# Antibody substitutions at a galectin surface

The target is a mammalian galectin, from a family of sugar-binding proteins. The site spans a strand face, a short helix and neighbouring loops, mixing charged and nonpolar patches.

Target sequence: LTSGDRSTLGELEVKNMDMKPGSTLKITGRIADGADGFVINLGQGTDKLNLHFNPRFSESTIVCNSLDGSNWGQEQREDHLCFSPGSEVKFTVTFESDKFKVKLPDGHELTFPNRLGHSHLSYLSVRGGFNTSSFKLKE

Starting antibody Fv: VH: QVQLVQSGAEVKKPGASVKVSCKASGYTSTSYNIHWVRQAPGQGLEWMGWIRLKLGNTNYAQKVQGRVTMTADTSTSTAYMDLRSLRSDDTAVYYCARRYGKYQLHVWGQGTTVTVSS VL: DIVMTQTPLSLSVTPGQPASISCKSSQSFYDWDYRIPLYWYLQKPGQPPQLLIYEASNRASGVPDRFSGSGSGTDFTLKISRVEAEDVGIYYCMQLHGLTYTFGQGTKVEIK

Co-folded model of the target and the binder:
Amino acid sequence: LTSGDRSTLGELEVKNMDMKPGSTLKITGRIADGADGFVINLGQGTDKLNLHFNPRFSESTIVCNSLDGSNWGQEQREDHLCFSPGSEVKFTVTFESDKFKVKLPDGHELTFPNRLGHSHLSYLSVRGGFNTSSFKLKE
Amino acid sequence: QVQLVQSGAEVKKPGASVKVSCKASGYTSTSYNIHWVRQAPGQGLEWMGWIRLKLGNTNYAQKVQGRVTMTADTSTSTAYMDLRSLRSDDTAVYYCARRYGKYQLHVWGQGTTVTVSS
Amino acid sequence: DIVMTQTPLSLSVTPGQPASISCKSSQSFYDWDYRIPLYWYLQKPGQPPQLLIYEASNRASGVPDRFSGSGSGTDFTLKISRVEAEDVGIYYCMQLHGLTYTFGQGTKVEIK
């Protein structure tokens, strides 16, 4: 069983996802009390991330980036941080082949280019101070 | 160009309180934390805590927990640090500072000297 | 609590000679956080601190290339390839970990 398998220590890892252009991923959960940040990753695997979405509470910002092997791209920062540790939140990620749209809990939307260019995404992880309660991929 | 301008020097007696202000100018965004860092005479920098301007939540250094309150007025872009039950070892220059992009604690106020003496 | 330990605490340097300052952290960084939130500051006499190095090894805008940072894990180093008179002051490392910001105790650099 590889589908839906949760990683140890309460983190989420999904290795057999089939997210295609037009797909929407909804992730719901609770940000841990005292969390300094968390990350939602979408891509091909641990070393190929088309989207690294990293809210950082200590910096009051959201940092997005991409990873190709050992090479991180240029950070894109979004200062619209509308949520805090201890809250229940929902994120909606829309994949539009050339970019991602991330809808934040208050409805604000940020975009991030699909720099690596892959046309399907097989990998999802959620790490750090976020306890995922559900996720749903809709095509 | 972002600047942080602090209130003037204060002289206080032990047991009193002090409230230092930090006004941001040359700006637009309130999506950042204002940090307070103090430096006693001849000593190093001591981080006291931060306030997240937009939401008002705070995180305080353990050494000052229970004696400090950080607040903000977003309509005037001003942060405040109120330190209570002053002791002689609270004598210091108090700085406010903030992030600029990925540069942590990059923009600093000019400092406010607080002297606690009997 | 995180402790940042700088060595040496004081350094007297002949102009034009190199200087090296060590910073050790009691706490390593998270494996999921690709940045190394370790920063170096210079506080010149009578001034607020100024940022020199961000994320362990990157020079802030306007910082001369004689300044360099390196290190990983818990051990970090600031190097000045040729110390100049304007480099006099107190150097601090600072770590961001969790929600807290922790300074080292400082290294005073003087010209002999």

All structures and binding effects here are computed, and none has been measured. Numbering runs sequentially along each chain. Antibody residues are introduced as heavy-chain or light-chain, and their contact partners belong to the target. Each design is built on and compared with the template, the best design so far.

## Heavy-chain Arg52His + light-chain Arg35Glu

This pair is predicted to be very damaging. In the template, heavy-chain Arg52 hydrogen-bonds to the backbone of target Leu81 and Phe83, while light-chain Arg35 forms a salt bridge with Glu59. Glutamate might repel that partner, but the model cannot place this design reliably.

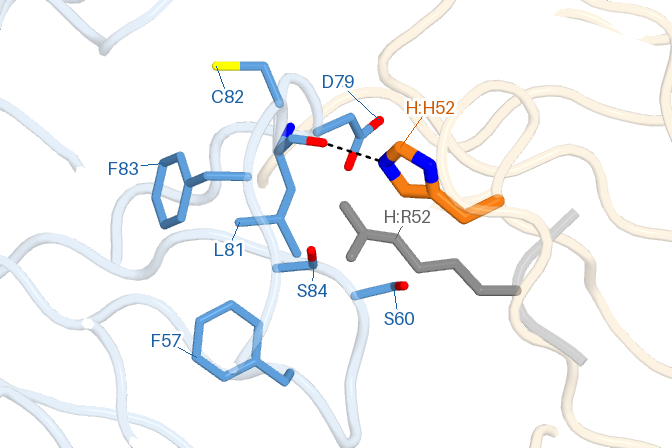
Heavy-chain Arg52His near Leu81 and Phe83, with the old side chain gray, the new orange and target residues blue. In every panel, a dashed line is a polar contact in that particular model; some don't hold up in repeat predictions, and the text doesn't count them.

## Heavy-chain Asn33Thr + light-chain Trp32Ser + light-chain Leu99Ser

The design comes out behind in the prediction. Heavy-chain Asn33 originally bonds to target Ser58 and Ser60, light-chain Trp32 covers Phe38 and Val39, and light-chain Leu99 meets Ala35 and Phe57. Small, polar serines probably sacrifice nonpolar packing, although the new arrangement is uncertain.

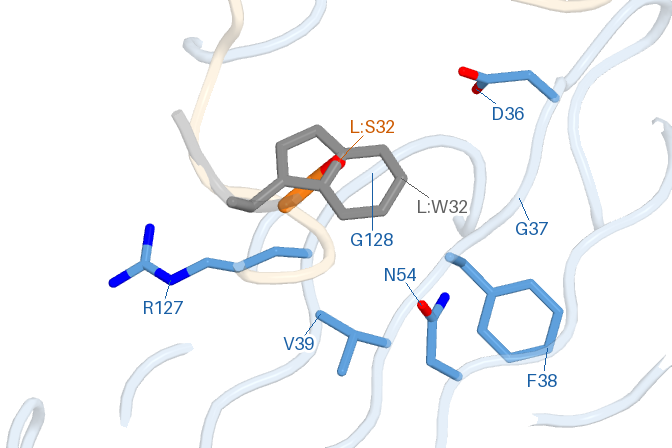
Light-chain Trp32Ser beside target Phe38, Val39 and Arg127.

## Heavy-chain Tyr32Glu + heavy-chain Asn57Tyr + light-chain Tyr101Phe

This design is predicted to bind much more tightly and becomes the template. In CDR-H2, heavy-chain Tyr57 rests against target Ser84 and Pro85, where asparagine makes no lasting contact. Aromatic rings often pack well against proline. Light-chain Phe101 trades a hydrogen bond to Ser58 for packing, while heavy-chain position 32 still only grazes Ser60. The added packing may explain the gain, but no substitution is isolated.

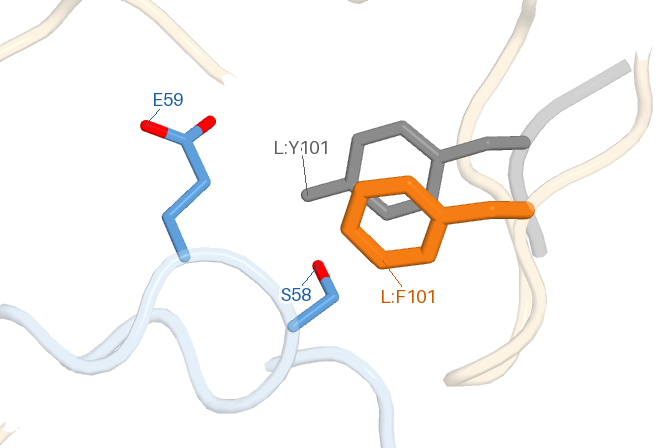
Light-chain Tyr101Phe beside target Ser58 and Glu59.

## Heavy-chain Arg99Tyr + light-chain Leu99Arg

By the model, this pair is far less likely to bind. Heavy-chain Arg99, in CDR-H3, bonds to target Glu59 and Ser60 and pairs with Asp79, whose charge tyrosine cannot balance. The light-chain substitution puts charge where leucine meets nonpolar Ala35 and Phe57. Either could hurt, but no dependable structure emerges.

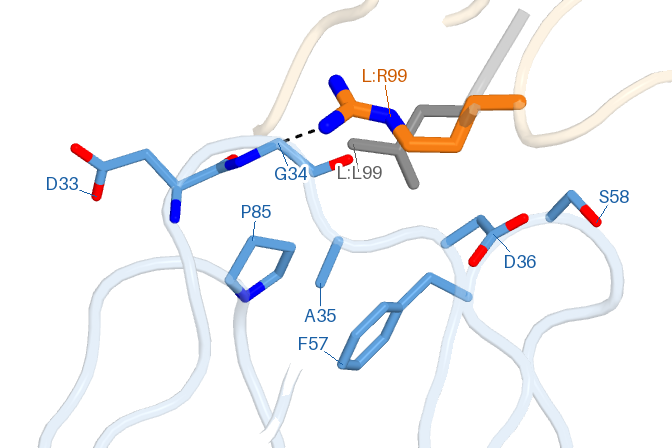
Light-chain Leu99Arg near target Ala35, Phe57 and Pro85.

## Heavy-chain Gln104Asn + light-chain Asp31Ala + light-chain Phe101Asn

The result is a much poorer predicted binder. Heavy-chain position 104 loses its packing against target Glu59, light-chain 31 its salt bridge with Arg127, and light-chain 101 its packing against Ser58. All three replacements are smaller and seem unable to reach.

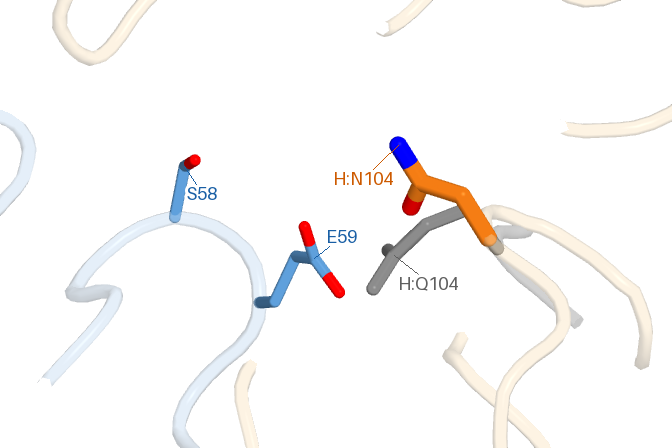
Heavy-chain Gln104Asn near target Ser58 and Glu59.

## Heavy-chain Lys102Pro + light-chain Trp32Tyr + light-chain Leu99Arg

Predicted binding weakens sharply. Light-chain Tyr32 still covers the target's Phe38 patch, but light-chain Arg99 only skims Ala35, Phe57 and Pro85, which leucine packs against. Heavy-chain Pro102 gives up a marginal contact with Arg77. The lost nonpolar fit in CDR-L3 is one plausible cause.

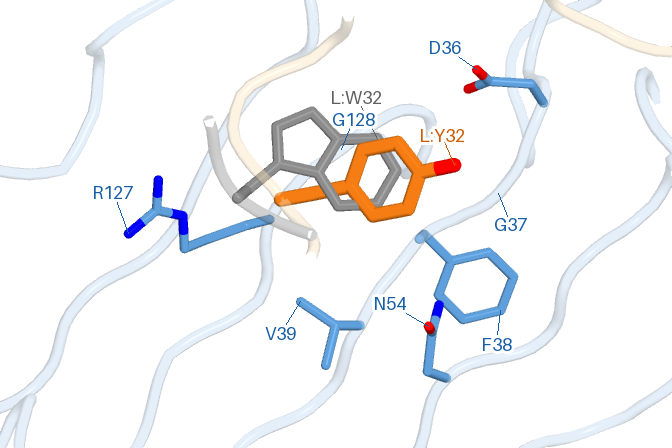
Light-chain Trp32Tyr beside target Gly37, Phe38 and Val39.

## Heavy-chain Ser31Gly + light-chain Arg35Glu + light-chain Leu96Phe

These substitutions fall far behind in the prediction. Heavy-chain Ser31 and light-chain Leu96 make only glancing contacts in the template, whereas light-chain Arg35 pairs with target Asp36 and Glu59. Reversing its charge may cause repulsion, though there is no trustworthy pose to check.

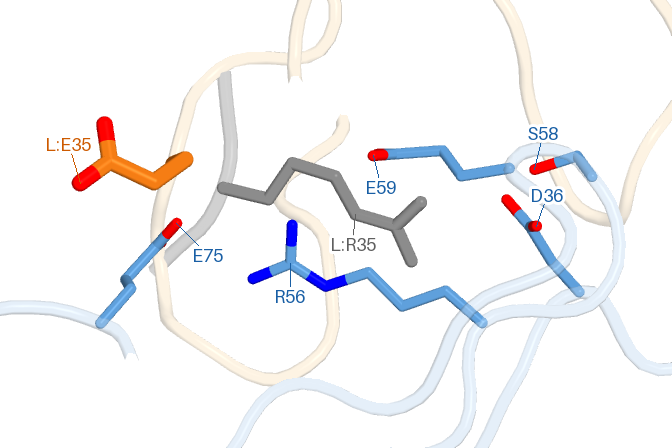
Light-chain Arg35Glu, overlaid on the template's pose, near target Asp36, Arg56 and Glu59.

## Heavy-chain Arg52His + heavy-chain Gln104Leu

This pair is predicted to be advantageous and is carried forward. Heavy-chain Leu104 lies against target Glu59, as glutamine does, while heavy-chain His52 loosens the contact with Leu81. Elsewhere, heavy-chain Trp50 gains packing against Phe57 and heavy-chain Ser31 bonds to Leu81's backbone, although two light-chain salt bridges disappear. The benefit may therefore be indirect. Arg52His also appears in the first design, so a poor combination need not condemn each member.

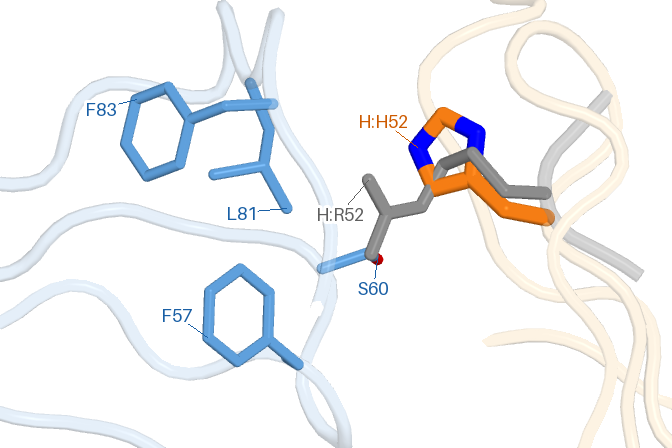
Heavy-chain Arg52His near target Ser60 and Leu81.

## Heavy-chain Leu104His + light-chain Trp32Tyr

Much weaker binding is predicted here. Heavy-chain His104 keeps the contact with target Glu59 and adds Ser58. Light-chain Tyr32 retains tryptophan's partners and adds a hydrogen bond to Gly37. These local contacts do not explain the drop, though the newly acquired contacts of heavy-chain Ser31 and Trp50 vanish.

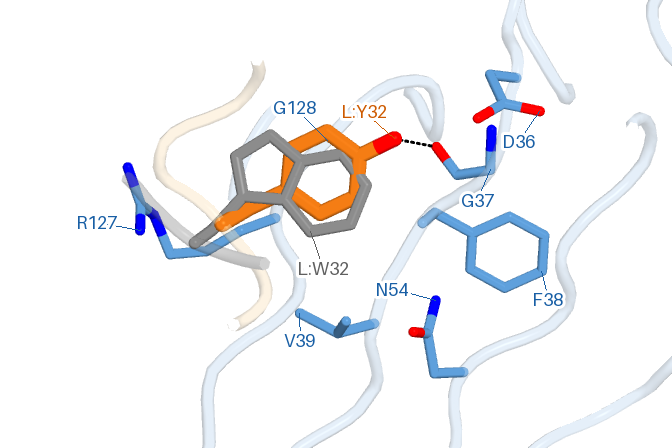
Light-chain Trp32Tyr near target Gly37, Phe38 and Arg127.

## Heavy-chain Arg99Tyr + light-chain Arg35His + light-chain Gly98Asn

The model finds this combination strongly damaging. Heavy-chain Tyr99 keeps only a packing contact with target Ser60, losing the Asp79 salt bridge, and light-chain His35 loses the bridge to Glu59. A new bond from the backbone of light-chain Asn98 to Asp36 apparently cannot compensate.

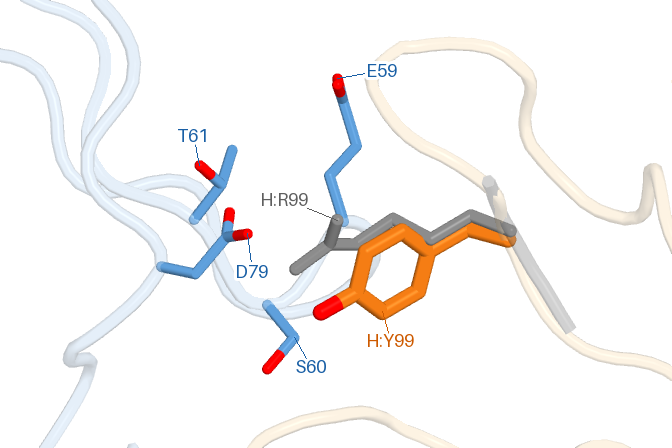
Heavy-chain Arg99Tyr beside target Glu59, Ser60 and Asp79.

## Heavy-chain Ser31Asn + light-chain Tyr34Asn

The pair is predicted to be tolerated, with little change, and the template stays. Heavy-chain Asn31 packs against target Asp79 instead of bonding to the backbone there. Light-chain Asn34 exchanges hydrogen bonds with Asn65 and Glu75 for one with Trp72. New salt bridges elsewhere, including heavy-chain Lys102 to Glu75, may offset the losses.

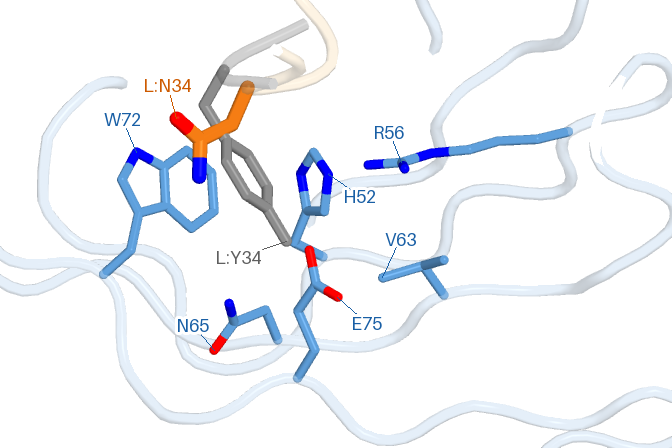
Light-chain Tyr34Asn near target Asn65, Trp72 and Glu75.

## Heavy-chain Arg99Phe + heavy-chain Lys102Pro

This design trails far behind in the prediction. Heavy-chain Phe99 lies against target Glu59 and Ser60 but cannot supply arginine's hydrogen bonds or its salt bridge with Asp79. Heavy-chain Pro102 largely withdraws from Arg77 and might also constrain the CDR-H3 backbone.

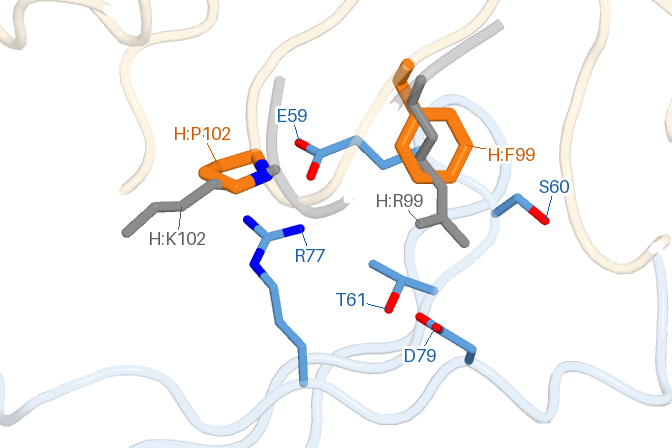
Heavy-chain Arg99Phe + Lys102Pro near target Ser60, Arg77 and Asp79.

## Heavy-chain Leu55Tyr + light-chain Arg35Asp + light-chain Gly98Thr

Binding becomes much less likely, by the model. Light-chain Asp35 swaps the salt bridge with target Glu59 for one with Arg56, but sits near negatively charged Glu75. Heavy-chain Tyr55 keeps Cys82 and loses Phe83, while light-chain position 98 remains peripheral. Repulsion and lost packing may outweigh the new pairing.

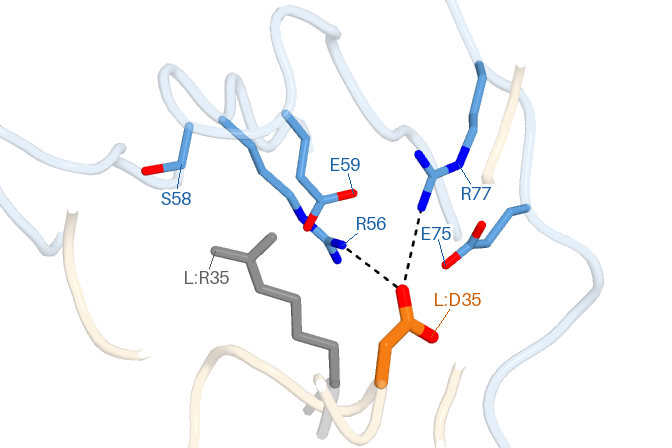
Light-chain Arg35Asp among target Arg56, Glu59 and Glu75.

## Heavy-chain Asn33His + heavy-chain Arg99Leu

A far poorer predicted binder results. In the template, heavy-chain Asn33 and Arg99 together hydrogen-bond along the target backbone from Phe57 to Ser60. Leucine's side chain cannot do this, and histidine may fit differently, but the modelled complex is too uncertain to tell.

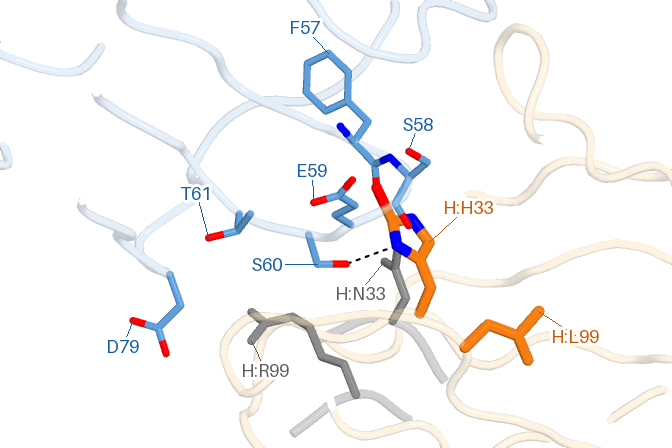
Heavy-chain Asn33His + Arg99Leu near target Ser58, Ser60 and Asp79.

## Heavy-chain Asn33Gln + heavy-chain Lys54His + light-chain Tyr34Met

Together these are predicted to be highly damaging. Heavy-chain Gln33 bonds to target Ser58 and Ser60 instead of Phe57 and Ser58, and heavy-chain Arg99 loses a bond to Ser60, suggesting that the longer amide disturbs this network. Light-chain Met34 keeps Trp72 but lacks tyrosine's hydrogen bonds. Heavy-chain His54 loses a faint contact with His80.

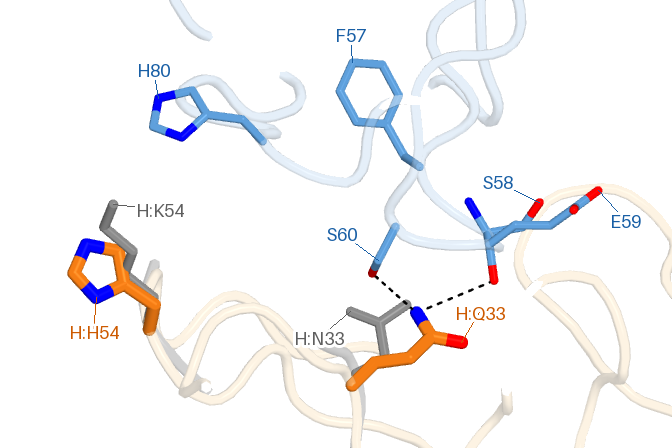
Heavy-chain Asn33Gln + Lys54His near target Ser58, Ser60 and His80.

## Heavy-chain Glu32Tyr + light-chain Tyr34Asp

This design comes out ahead in the prediction and becomes the template. Heavy-chain position 32 returns to tyrosine, still just brushing target Ser60. Light-chain Asp34 bonds to Trp72 in place of Asn65 and Glu75, while nearby light-chain Asp31 gains a salt bridge with Arg56. CDR-L1 may settle differently, but neither substitution can take the credit alone.

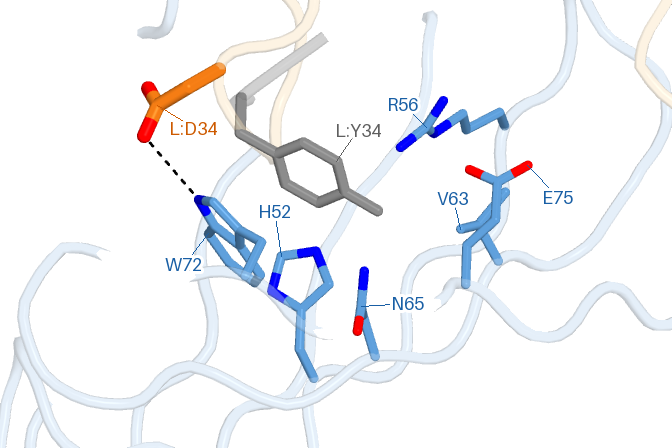
Light-chain Tyr34Asp near target Arg56, Trp72 and Glu75.

## What this target wants

That last template is the best overall, predicted to bind much more tightly than the start, with a confidently modelled interface. It carries heavy-chain Arg52His + Asn57Tyr + Gln104Leu and light-chain Tyr34Asp + Tyr101Phe.

Final sequence: VH: QVQLVQSGAEVKKPGASVKVSCKASGYTSTSYNIHWVRQAPGQGLEWMGWIHLKLGYTNYAQKVQGRVTMTADTSTSTAYMDLRSLRSDDTAVYYCARRYGKYLLHVWGQGTTVTVSS VL: DIVMTQTPLSLSVTPGQPASISCKSSQSFYDWDDRIPLYWYLQKPGQPPQLLIYEASNRASGVPDRFSGSGSGTDFTLKISRVEAEDVGIYYCMQLHGLTFTFGQGTKVEIK

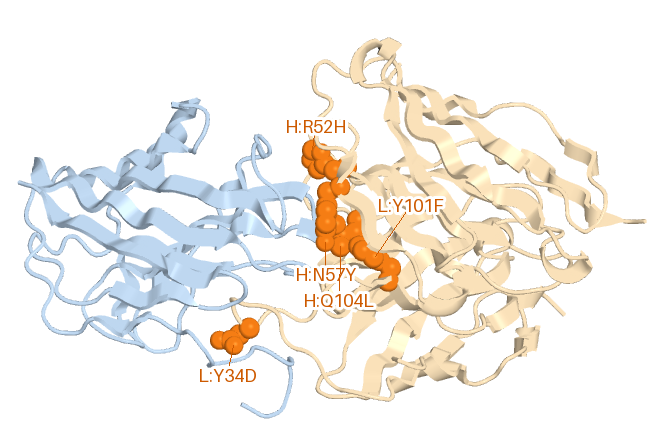
The final complex, with the target pale blue, the antibody pale orange and side chains that differ from the start as orange spheres.

The predictions favor a polar core: heavy-chain Asn33 and Arg99 bond along target Phe57 to Ser60, and the arginine pairs with Asp79. Around it they favor aromatic or nonpolar packing, with heavy-chain Tyr57 on Pro85, heavy-chain Leu104 on Glu59, light-chain Trp32 on Phe38 and Val39, light-chain Leu99 on Ala35 and light-chain Phe101 on Ser58. Light-chain position 34 accepts a small hydrogen-bonding residue beside Trp72.

Although the substitutions all come in groups, the predictions argue against removing the charge at heavy-chain 99, replacing heavy-chain Asn33, shrinking light-chain Trp32, making light-chain 99 polar or charged, and putting an acid at light-chain 35.